Engineer: The target is bacterial phosphopantetheine adenylyltransferase: MKKIVTYPGTFDPITNGHLEIIERASKIFDEVAVLVAKRDEKNTLFSLDERIEIVKSCVTHIKNVKVDKLDKLLVDYLKEHKINLVLRGLRSYKDFEYEKEMFEANITMLKDLEIIFMIATPHTAFISSSLIKEIALNGGDVSQFVPKEVNKRLKEKLRR

The starting design is a 64-residue minibinder: DDDDDEYYIIMFELRDGSFIIILASRKKNLSSMLEIKEKIKKQFDVEKIYFGSSKENSEFKLIM

How does it sit?

Analyst: Every structure and outcome here comes from a model, not from measurement. The binder's second strand pairs with the target's strand through backbone hydrogen bonds to Leu113, Ile115, Phe117 and Ile119. Binder Tyr7, Ile21 and Leu23 lie against a target helix bearing Tyr93, Phe96, Lys100, Phe103 and Glu104. On the other side, the binder's helix and the following Phe44 cover target Lys3, Arg24, Lys27, Ile28 and Phe29.

Engineer: What happens with phenylalanine in place of Tyr7, isoleucine in place of Gln43 and histidine in place of Phe44?

Analyst: This variant is predicted to weaken binding greatly. Without a hydroxyl, Phe7 cannot hydrogen-bond to target Glu104, and it trades target Lys100 for Ile107. Ile43 adds contact with target Ile28. His44 keeps the old ring's neighbours, target Arg24 and Ile28, but is more polar. Either ring replacement could be costly.

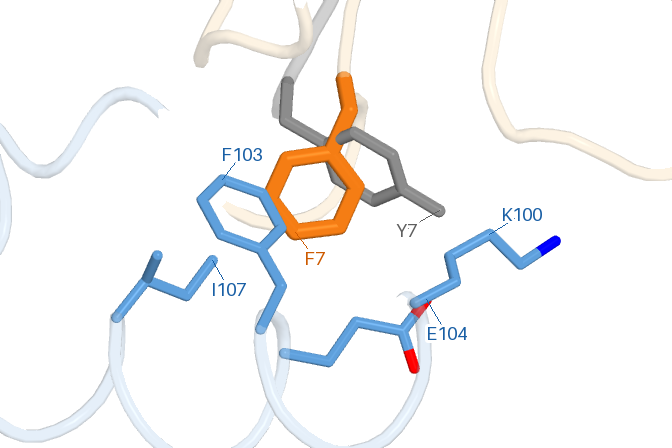
Phenylalanine in place of binder Tyr7, with the old side chain gray, the new one orange, and target Lys100, Phe103, Glu104 and Ile107 blue. Throughout, dashed lines are the polar contacts of just the one model drawn; the discussion ignores those that don't recur across predictions.

Engineer: And serine in place of Asp16, leucine in place of Phe19 and tryptophan in place of Ser32?

Analyst: Together they are expected to reduce affinity. Ser16 gives up the salt bridge to target Arg24, while Leu19 preserves the pairing with target Ile119. Trp32 rests against target Lys3 and Glu114 without serine's hydrogen bonds to them. The lost polar contacts are plausible causes.

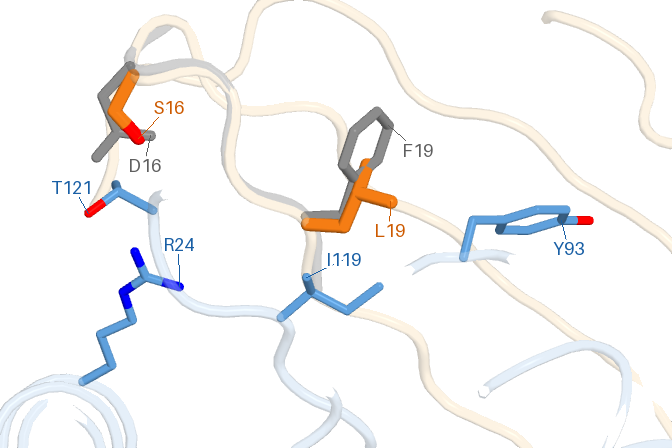
Leucine in place of binder Phe19 and serine in place of Asp16, with target Arg24, Tyr93, Ile119 and Thr121.

Engineer: What about asparagine in place of Asp5 and lysine in place of Met11?

Analyst: The pair is predicted to strengthen binding, so this becomes the working design. The contacts do not readily explain why. Asn5 only grazes target Ile107 and Thr108, Lys11 largely leaves target Tyr93, and binder Asp16 loses its salt bridge. New backbone hydrogen bonds from binder Gly17 and Ser18 to target Thr121 and Thr124 may compensate.

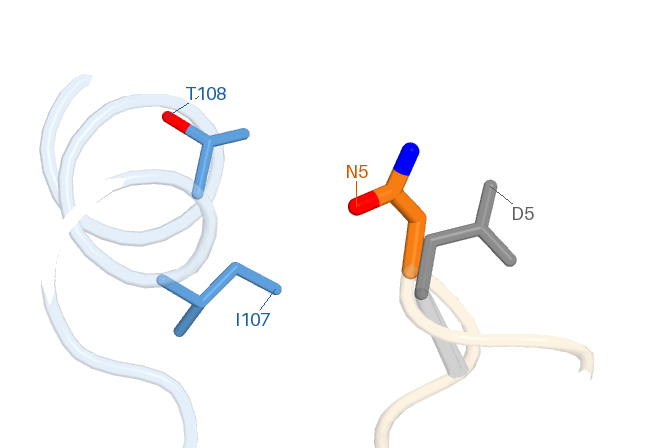
Asparagine in place of binder Asp5, beside target Ile107 and Thr108.

Engineer: Suppose we put leucine in place of Ile9, glutamate in place of Gln43 and tryptophan in place of Phe60.

Analyst: That is expected to enhance affinity, and all three join the working design. Leu9 settles against target Phe96, which isoleucine hardly reached. Trp60 hydrogen-bonds to target Tyr93, something phenylalanine's ring cannot do. Glu43 still rests on target Lys27, now with a complementary charge, though no salt bridge appears. Their shares of the gain cannot be separated.

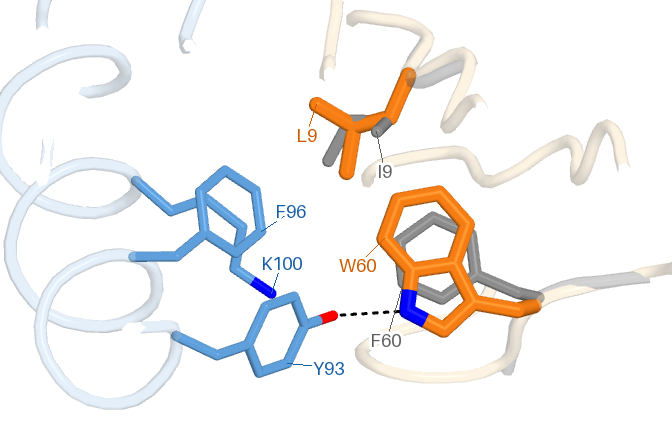
Leucine in place of binder Ile9 and tryptophan in place of Phe60, with target Tyr93, Phe96 and Lys100.

Engineer: How about methionine in place of Phe19 and alanine in place of Met33?

Analyst: These are predicted to strengthen binding, and both are carried forward. In the preceding design, Phe19 spreads across target residues including Arg24 and Met118 to Ala120. Met19 instead lies against target Tyr93 and Ile119 and restores the backbone pairing with Ile119. Ala33 gains a backbone hydrogen bond to target Glu114, and binder Asn29 bonds to target Asn84. Slimmer side chains may let the binder seat more closely.

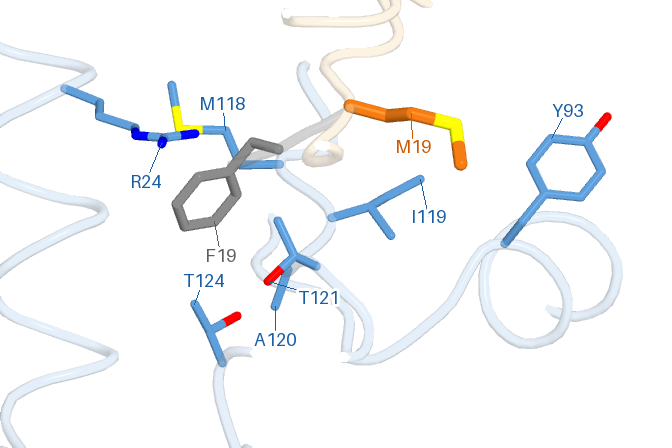
Methionine in place of binder Phe19, with target Arg24, Tyr93, Met118, Ile119, Ala120, Thr121 and Thr124.

Engineer: Take glutamine in place of Tyr7, phenylalanine in place of Ser25 and asparagine in place of Glu59.

Analyst: The variant is expected to reduce affinity, and the binder shifts. Gln7 keeps only target Phe103, losing Lys100 and Glu104. Phe25 loses serine's hydrogen bonds to the backbone of target Lys111 and Leu113, perhaps because a ring is too bulky there. Position 59 has no lasting target contact either way.

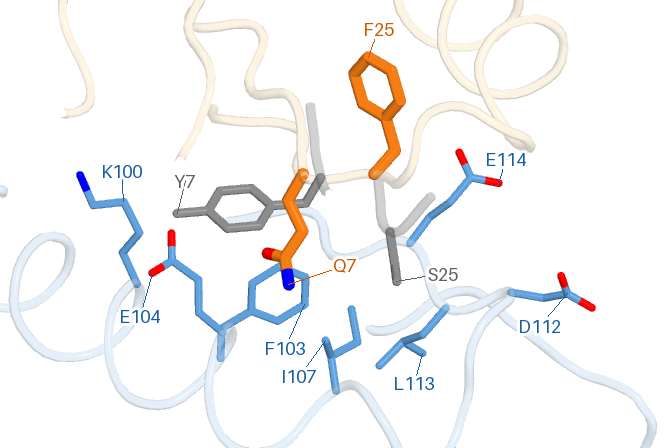
Glutamine in place of binder Tyr7 and phenylalanine in place of Ser25, with target Lys100, Phe103, Glu104, Ile107 and Asp112 to Glu114.

Engineer: What comes of tyrosine in place of Ile21 and phenylalanine in place of Trp60?

Analyst: They are predicted to weaken binding sharply. Tyr21 touches the same target residues as isoleucine, Tyr93, Phe96, Phe117 and Ile119, so any misfit is not evident from its contacts. Phe60 loses both the hydrogen bond and the packing with target Tyr93, and binder Met19 leaves that ring too.

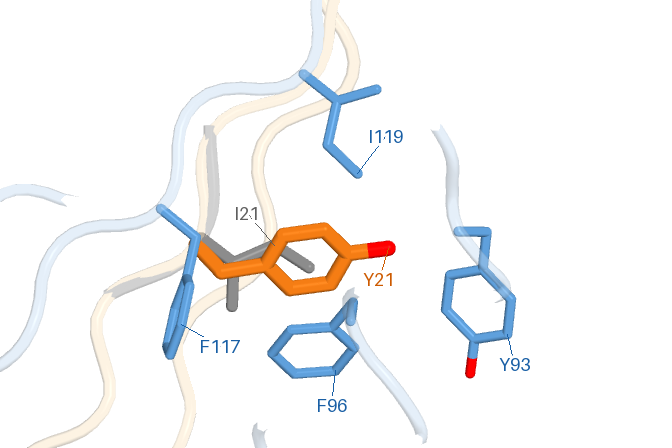
Tyrosine in place of binder Ile21, among target Tyr93, Phe96, Phe117 and Ile119.

Engineer: And phenylalanine in place of Asn29 with histidine in place of Phe44?

Analyst: This pairing is expected to reduce affinity. Phe29 of the binder drops asparagine's contacts with target Asn84 and Glu114, and nearby binder Ser25 unpairs from target Leu113. His44 again retains target Arg24 and Ile28, though its polar ring may suit that isoleucine less well.

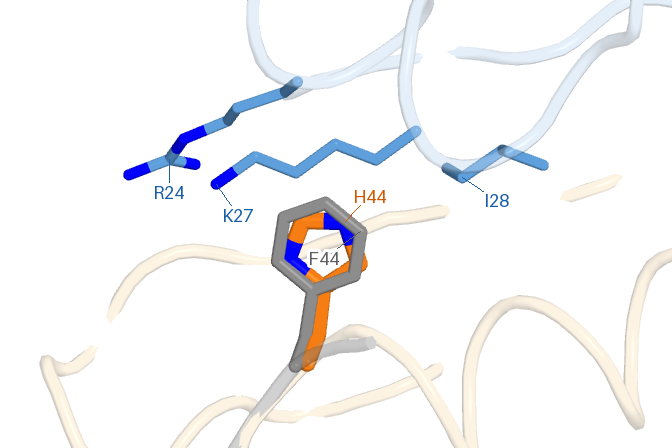
Histidine in place of binder Phe44, beside target Arg24, Lys27 and Ile28.

Engineer: What of tyrosine in place of Ile21, methionine in place of Ser25 and glutamate in place of Ser32?

Analyst: The combination is predicted to weaken binding. Tyr21 misses target Ile119. Met25 touches target Phe103 and Lys111 but forfeits serine's hydrogen bonds. Glu32 bonds to target Asn84, yet brings a negative charge close to target Glu114, where serine offered a hydrogen bond. Repulsion there may contribute.

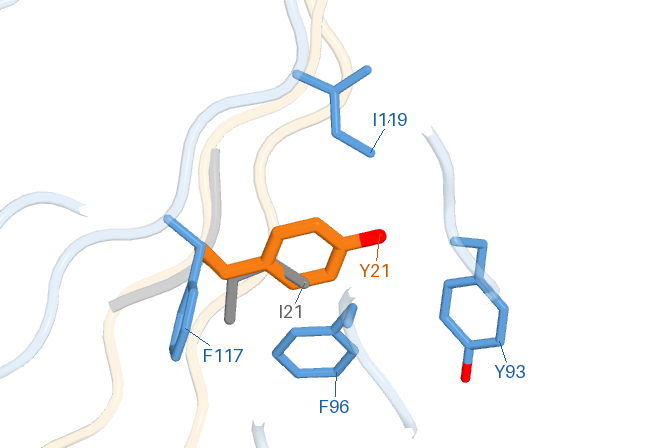
Tyrosine in place of binder Ile21, with target Tyr93, Phe96, Phe117 and Ile119.

Engineer: How does methionine in place of Ser25 fare with arginine in place of Glu43?

Analyst: It is expected to reduce affinity substantially. Met25 merely brushes target Glu114, and the bonds to target Lys111 and Leu113 are gone. Arg43 still lies on target Lys27, now positive against positive. Binder Leu9 and Met19 also leave target Phe96 and Tyr93, suggesting a disturbance across the interface.

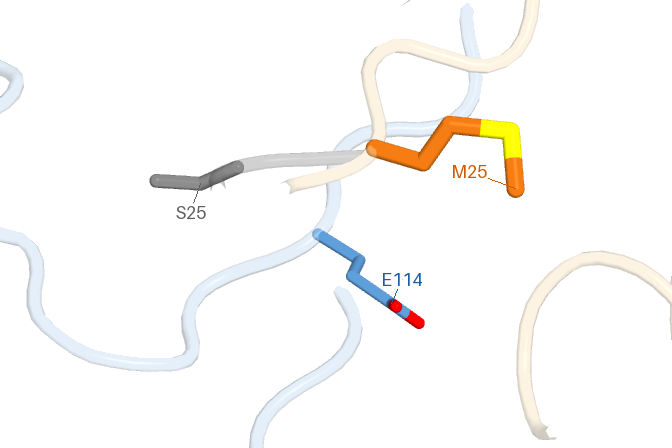
Methionine in place of binder Ser25 near target Glu114, with the old binder overlaid on the new pose.

Engineer: Consider phenylalanine in place of Tyr7 and asparagine in place of Lys39.

Analyst: Those replacements are predicted to weaken binding. Phe7 keeps all of tyrosine's packing, on target Lys100, Phe103 and Glu104, and loses just the hydrogen bond to Glu104. Asn39 stays on target Ile28 and adds a bond to its backbone. This points toward the tyrosine hydroxyl, although removing lysine could also matter.

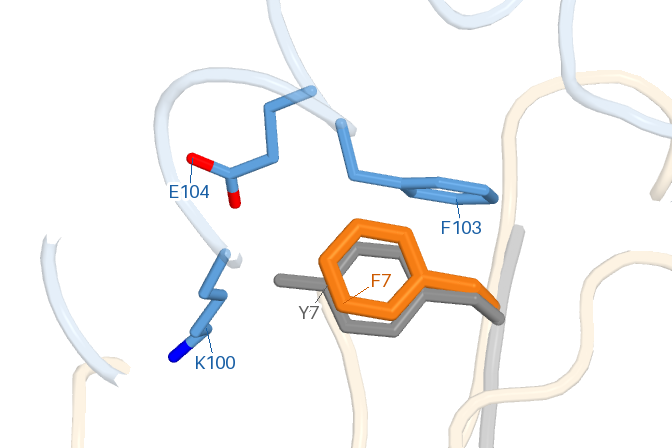
Phenylalanine in place of binder Tyr7, against target Lys100, Phe103 and Glu104.

Engineer: What about leucine in place of Ile22 and serine in place of Phe44?

Analyst: They are expected to reduce affinity by a wide margin. Leu22 holds the same contact with target Ile116. Ser44 loses target Arg24 and scarcely reaches Ile28, probably uncovering a surface that the ring shielded. Binder Ser25 also loses its pairing with target Leu113.

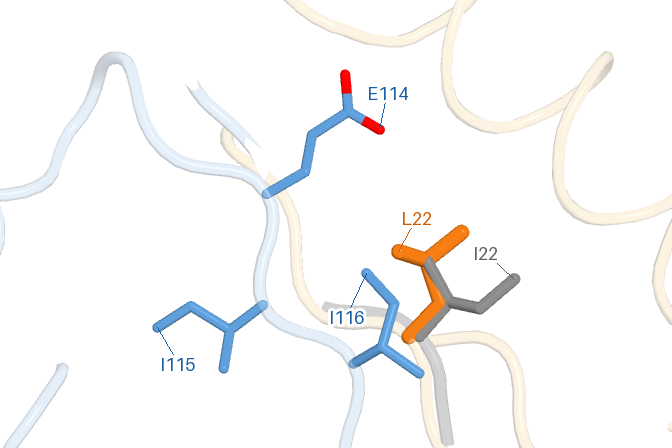
Leucine in place of binder Ile22, beside target Glu114, Ile115 and Ile116.

Engineer: And glutamine in place of Tyr7 with methionine in place of Glu35?

Analyst: This variant is predicted to weaken binding. Gln7 touches target Ile107 instead of tyrosine's three partners. Met35 still lies against target Lys3 but, being uncharged, cannot keep the salt bridge. Each replacement removes a polar interaction, so either could be responsible.

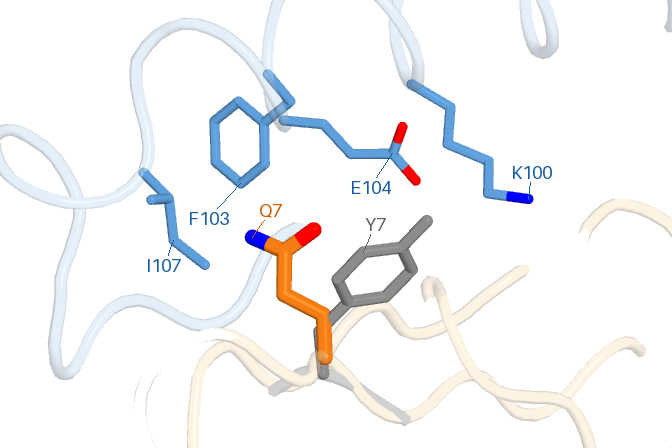
Glutamine in place of binder Tyr7, with target Lys100, Phe103, Glu104 and Ile107.

Engineer: Now phenylalanine in place of Leu9, tyrosine in place of Leu14 and arginine in place of Asn29?

Analyst: The three are expected to reduce affinity markedly. Phe9 moves from target Phe96 to Lys100, and Tyr14 remains marginal to target Arg24. Arg29 gains a salt bridge with target Glu114, but binder Asp16 and Ser18 release target Arg24, and binder Ile22 leaves target Ile116. The added bulk may unsettle more than one salt bridge can repay.

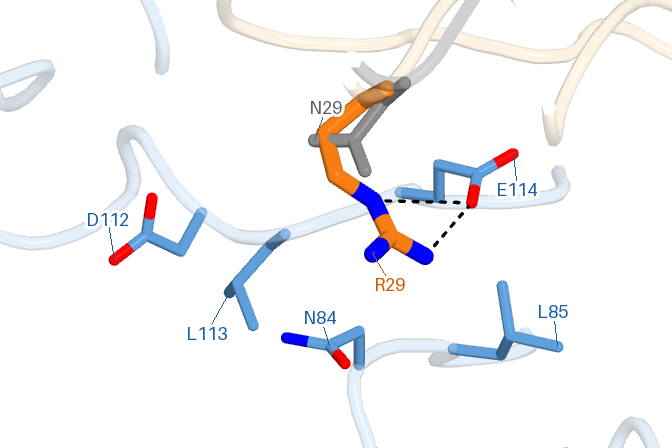
Arginine in place of binder Asn29, with target Asn84, Leu85, Asp112, Leu113 and Glu114.

Engineer: What happens with isoleucine in place of Met19 and leucine in place of Asn29?

Analyst: Affinity is expected to stay about the same, and the working design stands. Ile19 keeps its pairing and packing with target Ile119 but leaves Tyr93. Leu29 trades the bond to target Asn84 for packing along Asp112 to Glu114. Neither lost contact looks essential, unless the replacements offset each other.

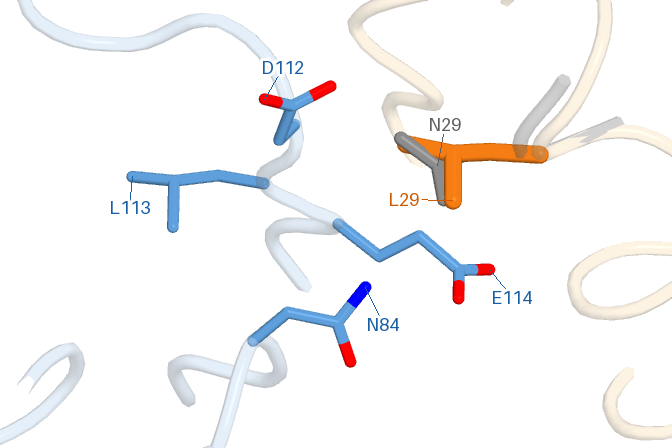
Leucine in place of binder Asn29, near target Asn84, Asp112, Leu113 and Glu114.

Engineer: And valine in place of Ser18 with asparagine in place of Ile21?

Analyst: That is predicted to weaken binding severely. Val18 touches target Arg24 but cannot make serine's hydrogen bond. Asn21 keeps the strand pairing, yet loses target Tyr93 and sets a polar amide among target Phe96, Phe117 and Ile119, where shedding water is probably costly. Binder Trp60 loses its bond to Tyr93 as well.

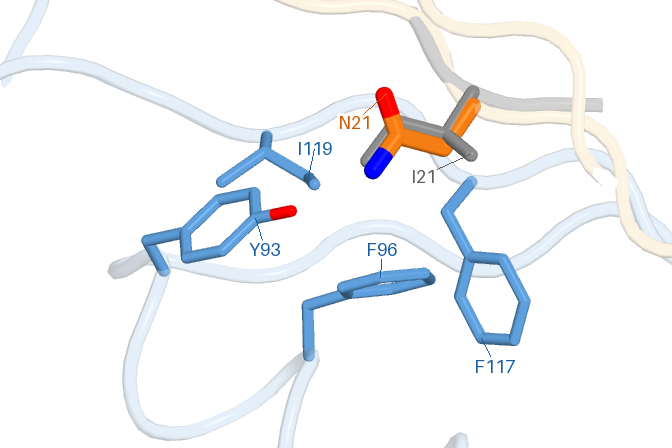
Asparagine in place of binder Ile21, with target Tyr93, Phe96, Phe117 and Ile119.

Engineer: Which design comes out best overall?

Analyst: The working design carrying Asn5, Leu9, Lys11, Met19, Ala33, Glu43 and Trp60. Its modelled interface is confident, and its replacements together are expected to enhance affinity greatly over the start.

Its sequence is: DDDDNEYYLIKFELRDGSMIIILASRKKNLSSALEIKEKIKKEFDVEKIYFGSSKENSEWKLIM

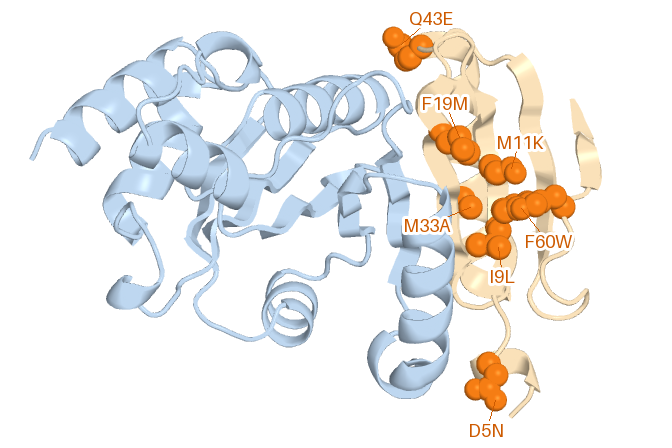
The final complex, with the target pale blue, the binder pale orange and side chains that differ from the start as orange spheres.

Engineer: So what does this target want from a binder?

Analyst: Replacements come in groups, so individual preferences are inferences. The predictions favor a strand paired along target Leu113 to Ile119, with aliphatic side chains at binder positions 9, 19, 21 and 23 against the target's aromatic patch. They favor Tyr7 bonding to target Glu104, Trp60 bonding to target Tyr93, and Phe44 covering target Arg24 and Ile28.

Around that core, they favor small hydrogen-bonding serines at binder positions 18, 25 and 32, and acidic residues at 35 and 43 facing target Lys3 and Lys27. Binder positions 19 and 29 allow some variation. The predictions argue against bulk at 25 or 32, tyrosine or asparagine at 21, a polar residue at 44, loss of the tyrosine at 7, and like charges beside target Lys27 or Glu114.